Substitutions in a minibinder against a Paracoccus H-type lectin domain

The binder covered a surface of the H-type lectin domain-containing protein from Paracoccus made up mainly of two strands and the loop joining them. The starting design, an 85-residue minibinder, paired its first and fifth strands with these through backbone hydrogen bonds. All structures and outcomes described here were computed, and none was measured.

Target sequence: MLDAAQSPFSQKLIWAGDLQMIHGSGELFNHVDTGLPMWTGQGDRNVRVTVGFTAPFGEVPCVSLGLSGIDAAHDQNLRFRMEAVDVTAEGFVIEFVTWGDTHIARASVNWQALGEPPARASAGRQRKS

Starting binder: GRERKWYSFDYTISFTYDPKTDELTFNVTVTVYDDDDPDEPLKPDVDVDYNPDTGTLTQTIDVDEDGGMDLTFISNFLPFFRRRR

Each round altered the baseline, meaning the best binder up to that point.

Round 1. L to I was substituted at position 71, in the binder's fifth strand, where leucine lay against target L78 and F80. The modelled interface was essentially unchanged, and the baseline stayed. Isoleucine reached F80 but not L78, suggesting some latitude in hydrophobic shape.

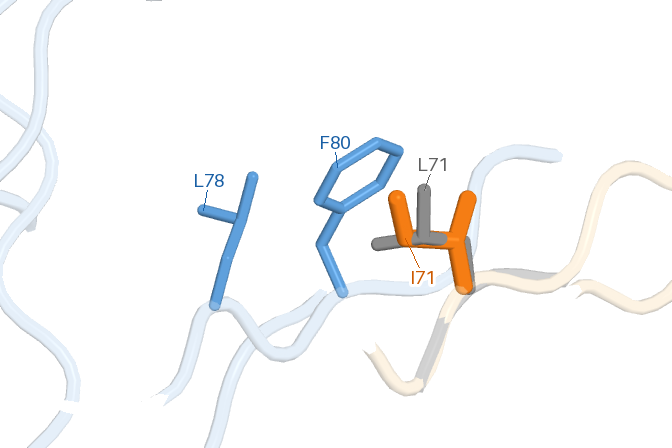
L to I at position 71 beside target L78 and F80, with the old side chain gray, the new one orange and target residues blue. In every panel, a dashed line is a polar contact in that particular model; the description keeps to bonds found in a majority of the models.

Round 2. F to Q at position 73 replaced a fifth-strand ring that contacted target G66, L67, F80 and M82. Predicted binding held steady, and the substitution was not retained. Glutamine still met G66 and M82 and hydrogen-bonded to the L67 backbone, perhaps offsetting the lost aromatic packing.

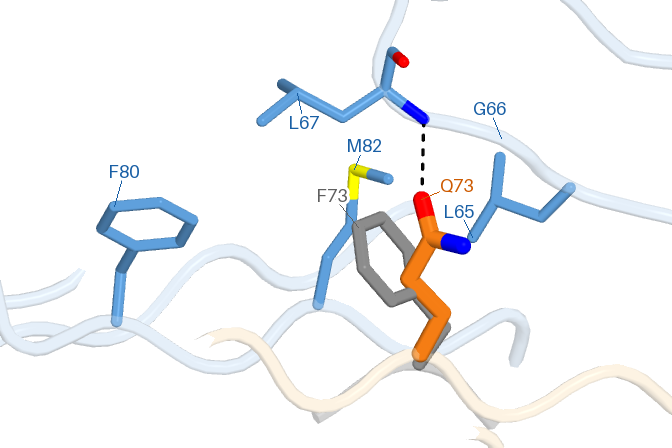
F to Q at position 73, with target L65, G66, L67, F80 and M82.

Round 3. The substitutions were R to Y at position 2, R to M at 4 and M to A at 69. Binder R2 grazed target W39, and binder M69 grazed target L78. Binder R4 rested on target V32, W39 and D71, forming a salt bridge with D71. The modelled interface deteriorated sharply, and all were discarded. No reliable pose emerged; losing the salt bridge was a plausible but unisolated cause.

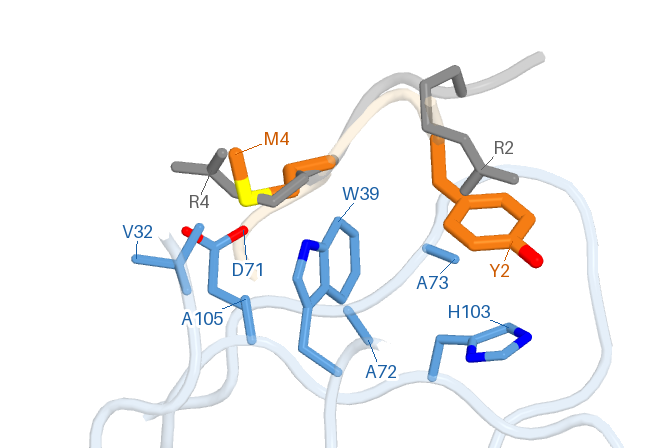
R to M at position 4 and R to Y at 2, with target V32, W39, D71 and neighbours.

Round 4. R to V at position 2 accompanied E to H at 3 and K to R at 5. Binder R2 skimmed target W39, E3 shared a backbone bond with target H74, and K5 bonded to the target A72 backbone while leaning on H74. The variant was predicted to bind more weakly and was dropped. Both backbone bonds survived, with valine packing on W39 and histidine and arginine on H74. Binder D36 lost its hydrogen bond to H74, but the contacts offered no clear explanation.

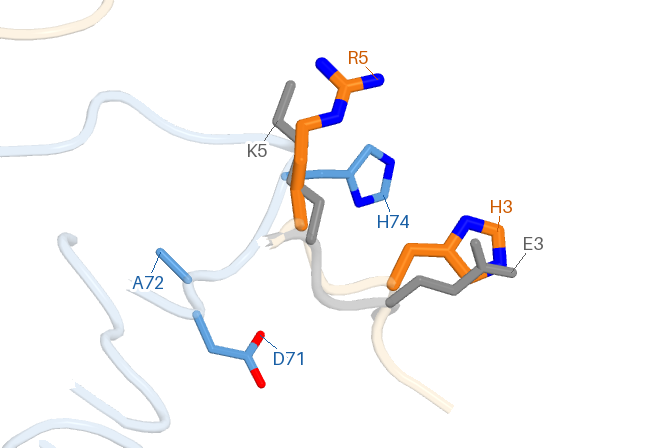
K to R at position 5 and E to H at 3, with target D71, A72 and H74.

Round 5. E to H at position 3 was combined with K to Y at 5 and F to V at 9. Binder E3 and K5 engaged target H74 and A72, while F9, in the first strand, covered target L67, S68 and I70 and paired with the S68 backbone. Predicted binding weakened greatly, so the baseline stood. The complex could not be modelled with confidence. Valine may have been too small to cover that patch, though the other substitutions could have contributed.

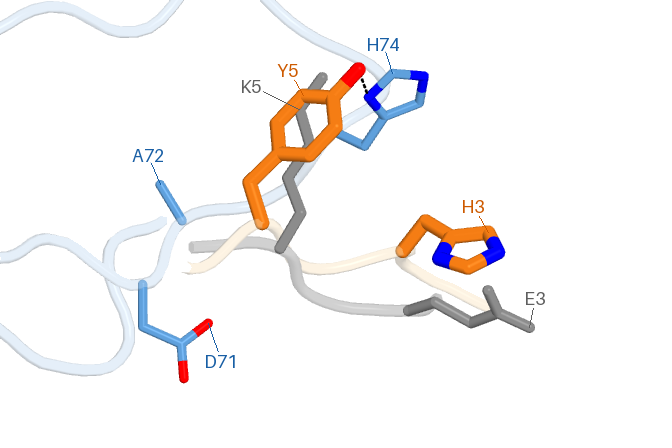
K to Y at position 5 and E to H at 3, with target D71, A72 and H74.

Round 6. This round made F to W at position 9, L to Y at 71 and R to L at 84. Binder F9 sat on target L67, S68 and I70, L71 sat on target L78 and F80, and R84 had no lasting contact. A large deterioration of the modelled interface ruled the set out. With no dependable pose to inspect, crowding by the larger rings remained a conjecture.

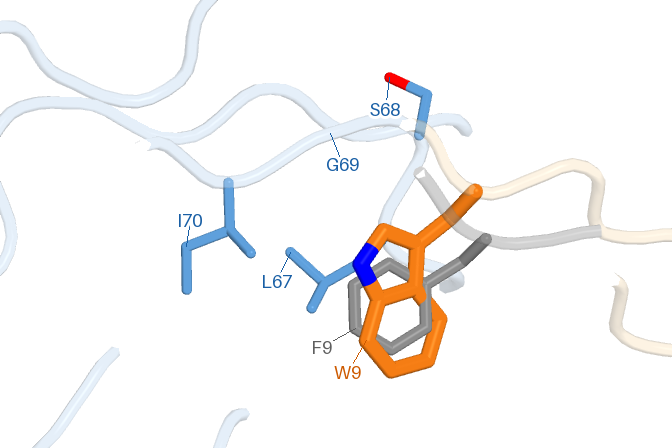
F to W at position 9, with target L67, S68, G69 and I70.

Round 7. P to G at position 79 altered the loop after the fifth strand, where proline rested on target V60. The modelled interface improved, and this became the baseline. Glycine only brushed target V60, P61 and C62, but binder F77 gained contact with target S64, and binder G68 a backbone hydrogen bond to target N77. Freeing the loop from proline's constraint may have let the adjoining strand settle.

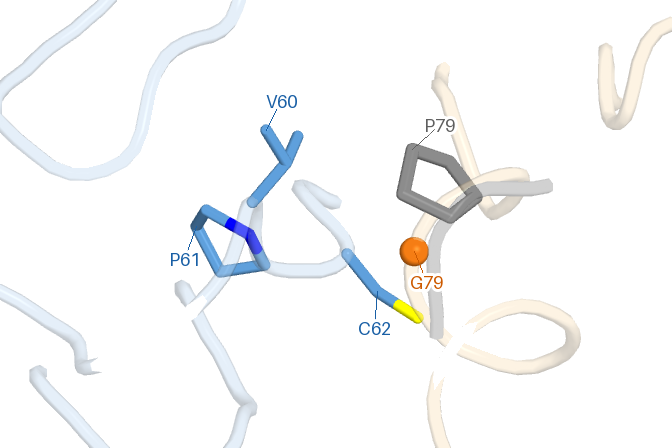
P to G at position 79, with target V60, P61 and C62.

Round 8. The substitutions were K to W at position 5, W to Y at 6 and R to K at 83. Binder K5 contacted target A72 and H74, and W6 covered target G69, I70 and D71. Binder R83 now touched target L19 and formed a salt bridge with target E116. Weaker binding was predicted, and none was kept. The new tryptophan hydrogen-bonded to H74 while binder D36 ceased to, tyrosine preserved the position 6 contacts, and lysine moved the salt bridge to target E59. No single cause stood out.

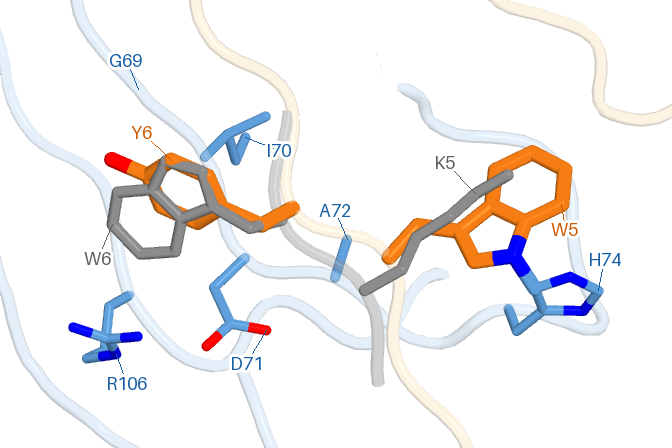
W to Y at position 6 and K to W at 5, with target G69 through A72, H74 and R106.

Round 9. G to P at position 68 changed the loop entering the fifth strand, where the glycine backbone bonded to target N77 and L78. The modelled interface deteriorated, leaving the baseline in place. Only the L78 bond remained, probably because proline lacks an amide hydrogen and restricts the backbone.

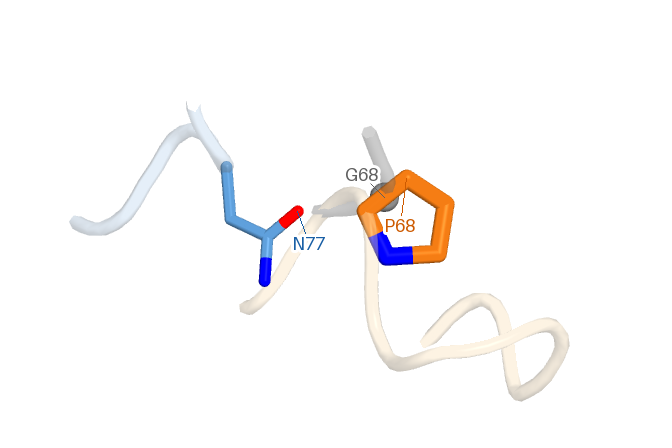
G to P at position 68, with target N77.

Round 10. L to I at position 71 came with I to M at 74 and R to W at 82. Binder L71 touched target L78 and F80, and R82 had no stable partner. Binder I74 lay across target R81 and E83, with backbone bonds to target M82 and A84. The design was predicted to bind far more weakly and was rejected. Isoleucine lost L78, methionine lost R81, and tryptophan found no steady contact. Since the position 71 substitution had been neutral in round 1, the others, or the combination, seemed likelier causes.

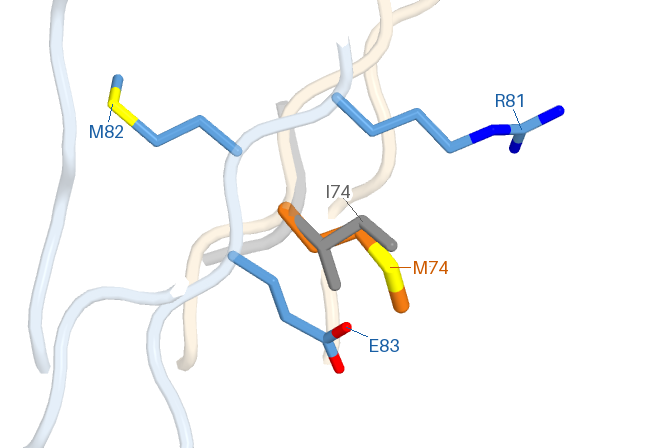
I to M at position 74, with target R81, M82 and E83.

Round 11. Y to L at position 7 joined D to G at 66 and I to M at 74. Binder Y7 paired with target I70 and lay against it and L78, D66 grazed target N77, and I74 engaged target R81 through A84. The modelled interface deteriorated severely, and the baseline was retained. Leucine lost L78, glycine made no steady contact, and methionine kept only the M82 backbone bond. Binder G68 also lost its bonds, suggesting that both ends of the fifth strand had loosened.

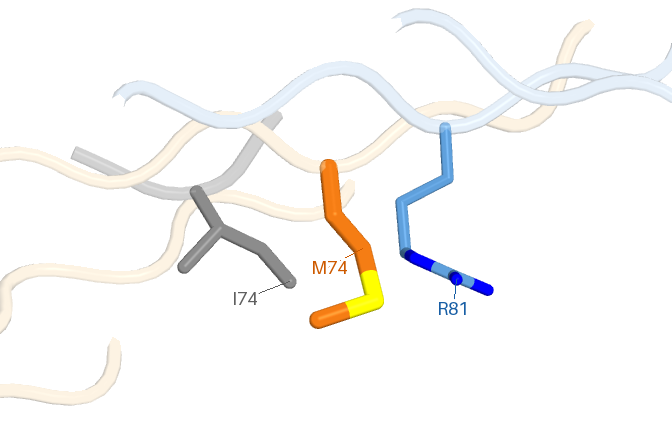
I to M at position 74 near target R81, with the old binder superimposed on the new pose.

Round 12. D to A was substituted at position 70, whose backbone paired with target L78 and F80. Much weaker binding was predicted, and alanine was not adopted. The pairing gave way to glancing contact, and binder G68 lost its bonds to target N77 and L78. The aspartate side chain may have helped hold this stretch in shape.

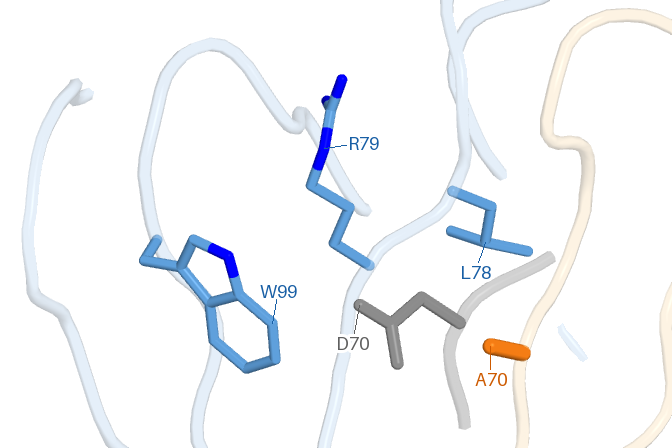
D to A at position 70, with target L78, R79 and W99.

Round 13. The substitutions were Y to Q at position 11, G to Y at 67 and F to I at 73. Binder Y11 touched target G66, the G67 backbone bonded to target N77, and F73 contacted target L67, F80 and M82. This design was predicted to bind more tightly and became the baseline. Glutamine kept G66 and hydrogen-bonded to the target L67 backbone, tyrosine settled on target D75 and Q76, and isoleucine met target L65, L67 and M82. Each could have helped, but none was tested alone. The D36 bond to target H74 was lost here too, so it appeared dispensable.

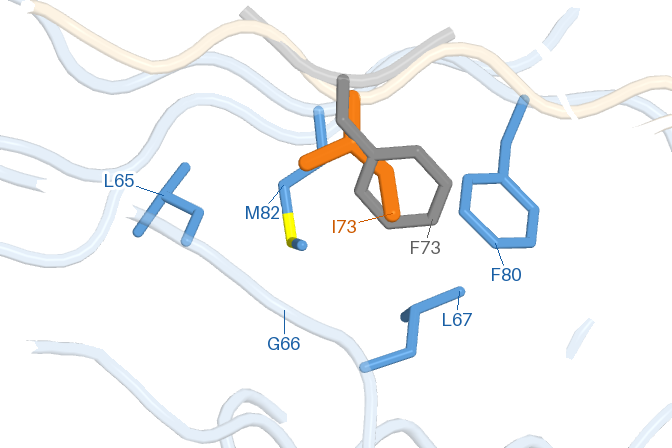
F to I at position 73, with target L65, G66, L67, F80 and M82.

Round 14. G to D at position 68 revisited the glycine bonded to target N77 and L78. The modelled interface deteriorated, and glycine stayed. Aspartate touched N77 but made neither bond, and binder Y67 left target D75 and Q76. The turn may have favored a backbone shape most accessible to glycine.

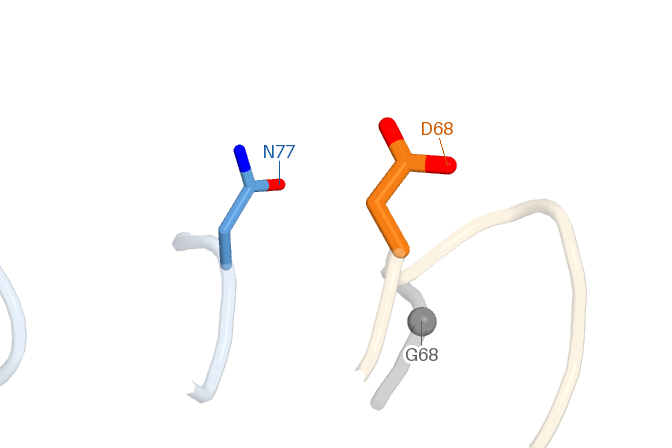
G to D at position 68, with target N77.

Round 15. I to R at position 74 replaced the side chain spanning target R81 and E83. Predicted binding weakened, and the substitution was set aside. Arginine kept the backbone pairing and formed a salt bridge with E83, but brought positive charge close to R81. Repulsion and lost packing on R81 may have outweighed the gain.

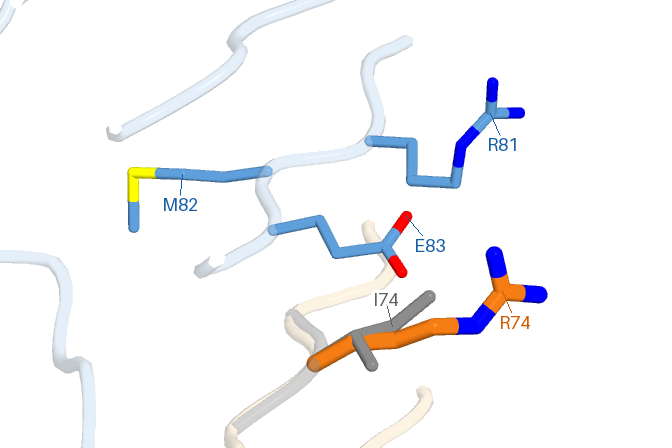
I to R at position 74, with target R81, M82 and E83.

Round 16. D to S was substituted at position 70, where the backbone was paired with target L78 and F80. The modelled interface showed no appreciable change, so the baseline continued. Serine preserved both bonds, unlike alanine in the earlier background, suggesting that a small polar group mattered more than negative charge.

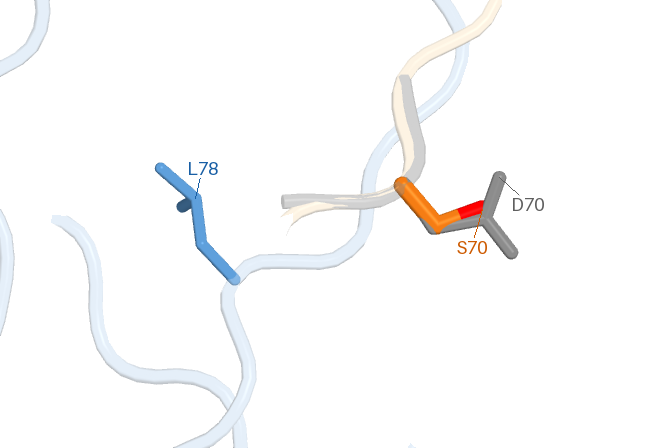
D to S at position 70, with target L78.

Round 17. E to G at position 3 was combined with G to P at 68 and L to I at 71. Binder E3 bonded to target H74, G68 bonded to target N77 and L78, and L71 touched target L78 and F80. Predicted binding stayed about level, and the baseline was kept. The H74 and L78 backbone bonds persisted, proline packed on N77, and isoleucine met target L67 and F80. The contacts did not explain why proline was tolerated here but not in round 9.

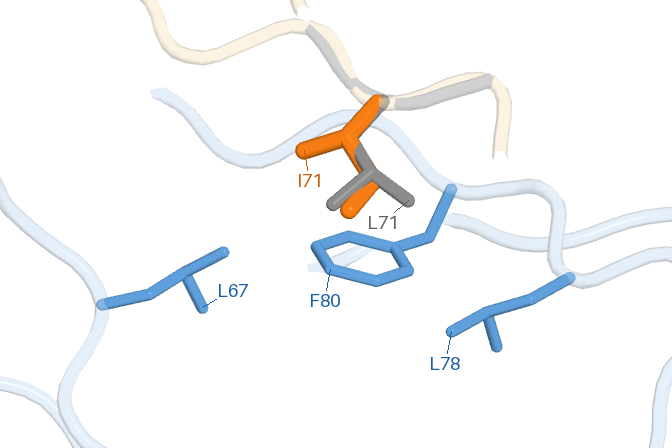
L to I at position 71, with target L67, L78 and F80.

The best design came from round 13 and carried P to G at position 79, Y to Q at 11, G to Y at 67 and F to I at 73. Its interface was modelled with confidence, and it was predicted to bind far more tightly than the start.

Final binder: GRERKWYSFDQTISFTYDPKTDELTFNVTVTVYDDDDPDEPLKPDVDVDYNPDTGTLTQTIDVDEDYGMDLTIISNFLGFFRRRR

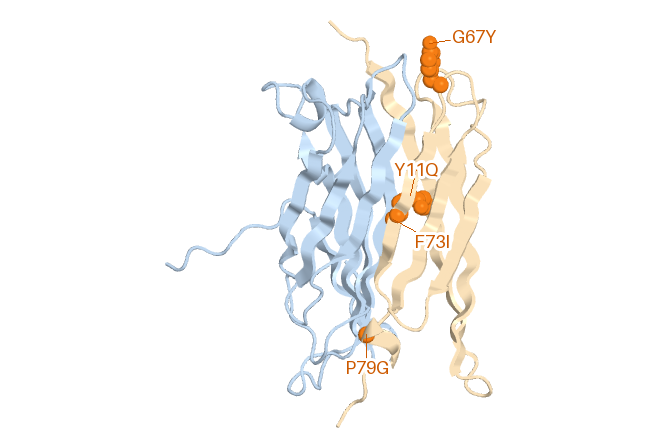
The final complex, with the target pale blue, the binder pale orange and side chains differing from the start as orange spheres.

Overall, the predictions favored backbone pairing along both target strands, through binder positions 3, 5, 7 and 9 on one side and 68, 70, 72, 74 and 76 on the other. Supporting this, they favored glycine at binder 68 and 79, aspartate or serine at 70, leucine or isoleucine against target F80 at 71, and isoleucine across target R81 and E83 at 74. Glutamine at 11, tyrosine at 67 and isoleucine at 73 were favored as a set. Binder R4, opposite target D71, and F9, over target L67 and I70, appeared worth keeping, although they were changed only in combinations. The predictions argued against alanine at 70, aspartate at 68 and arginine at 74, and less firmly against proline at 68 and methionine at 74.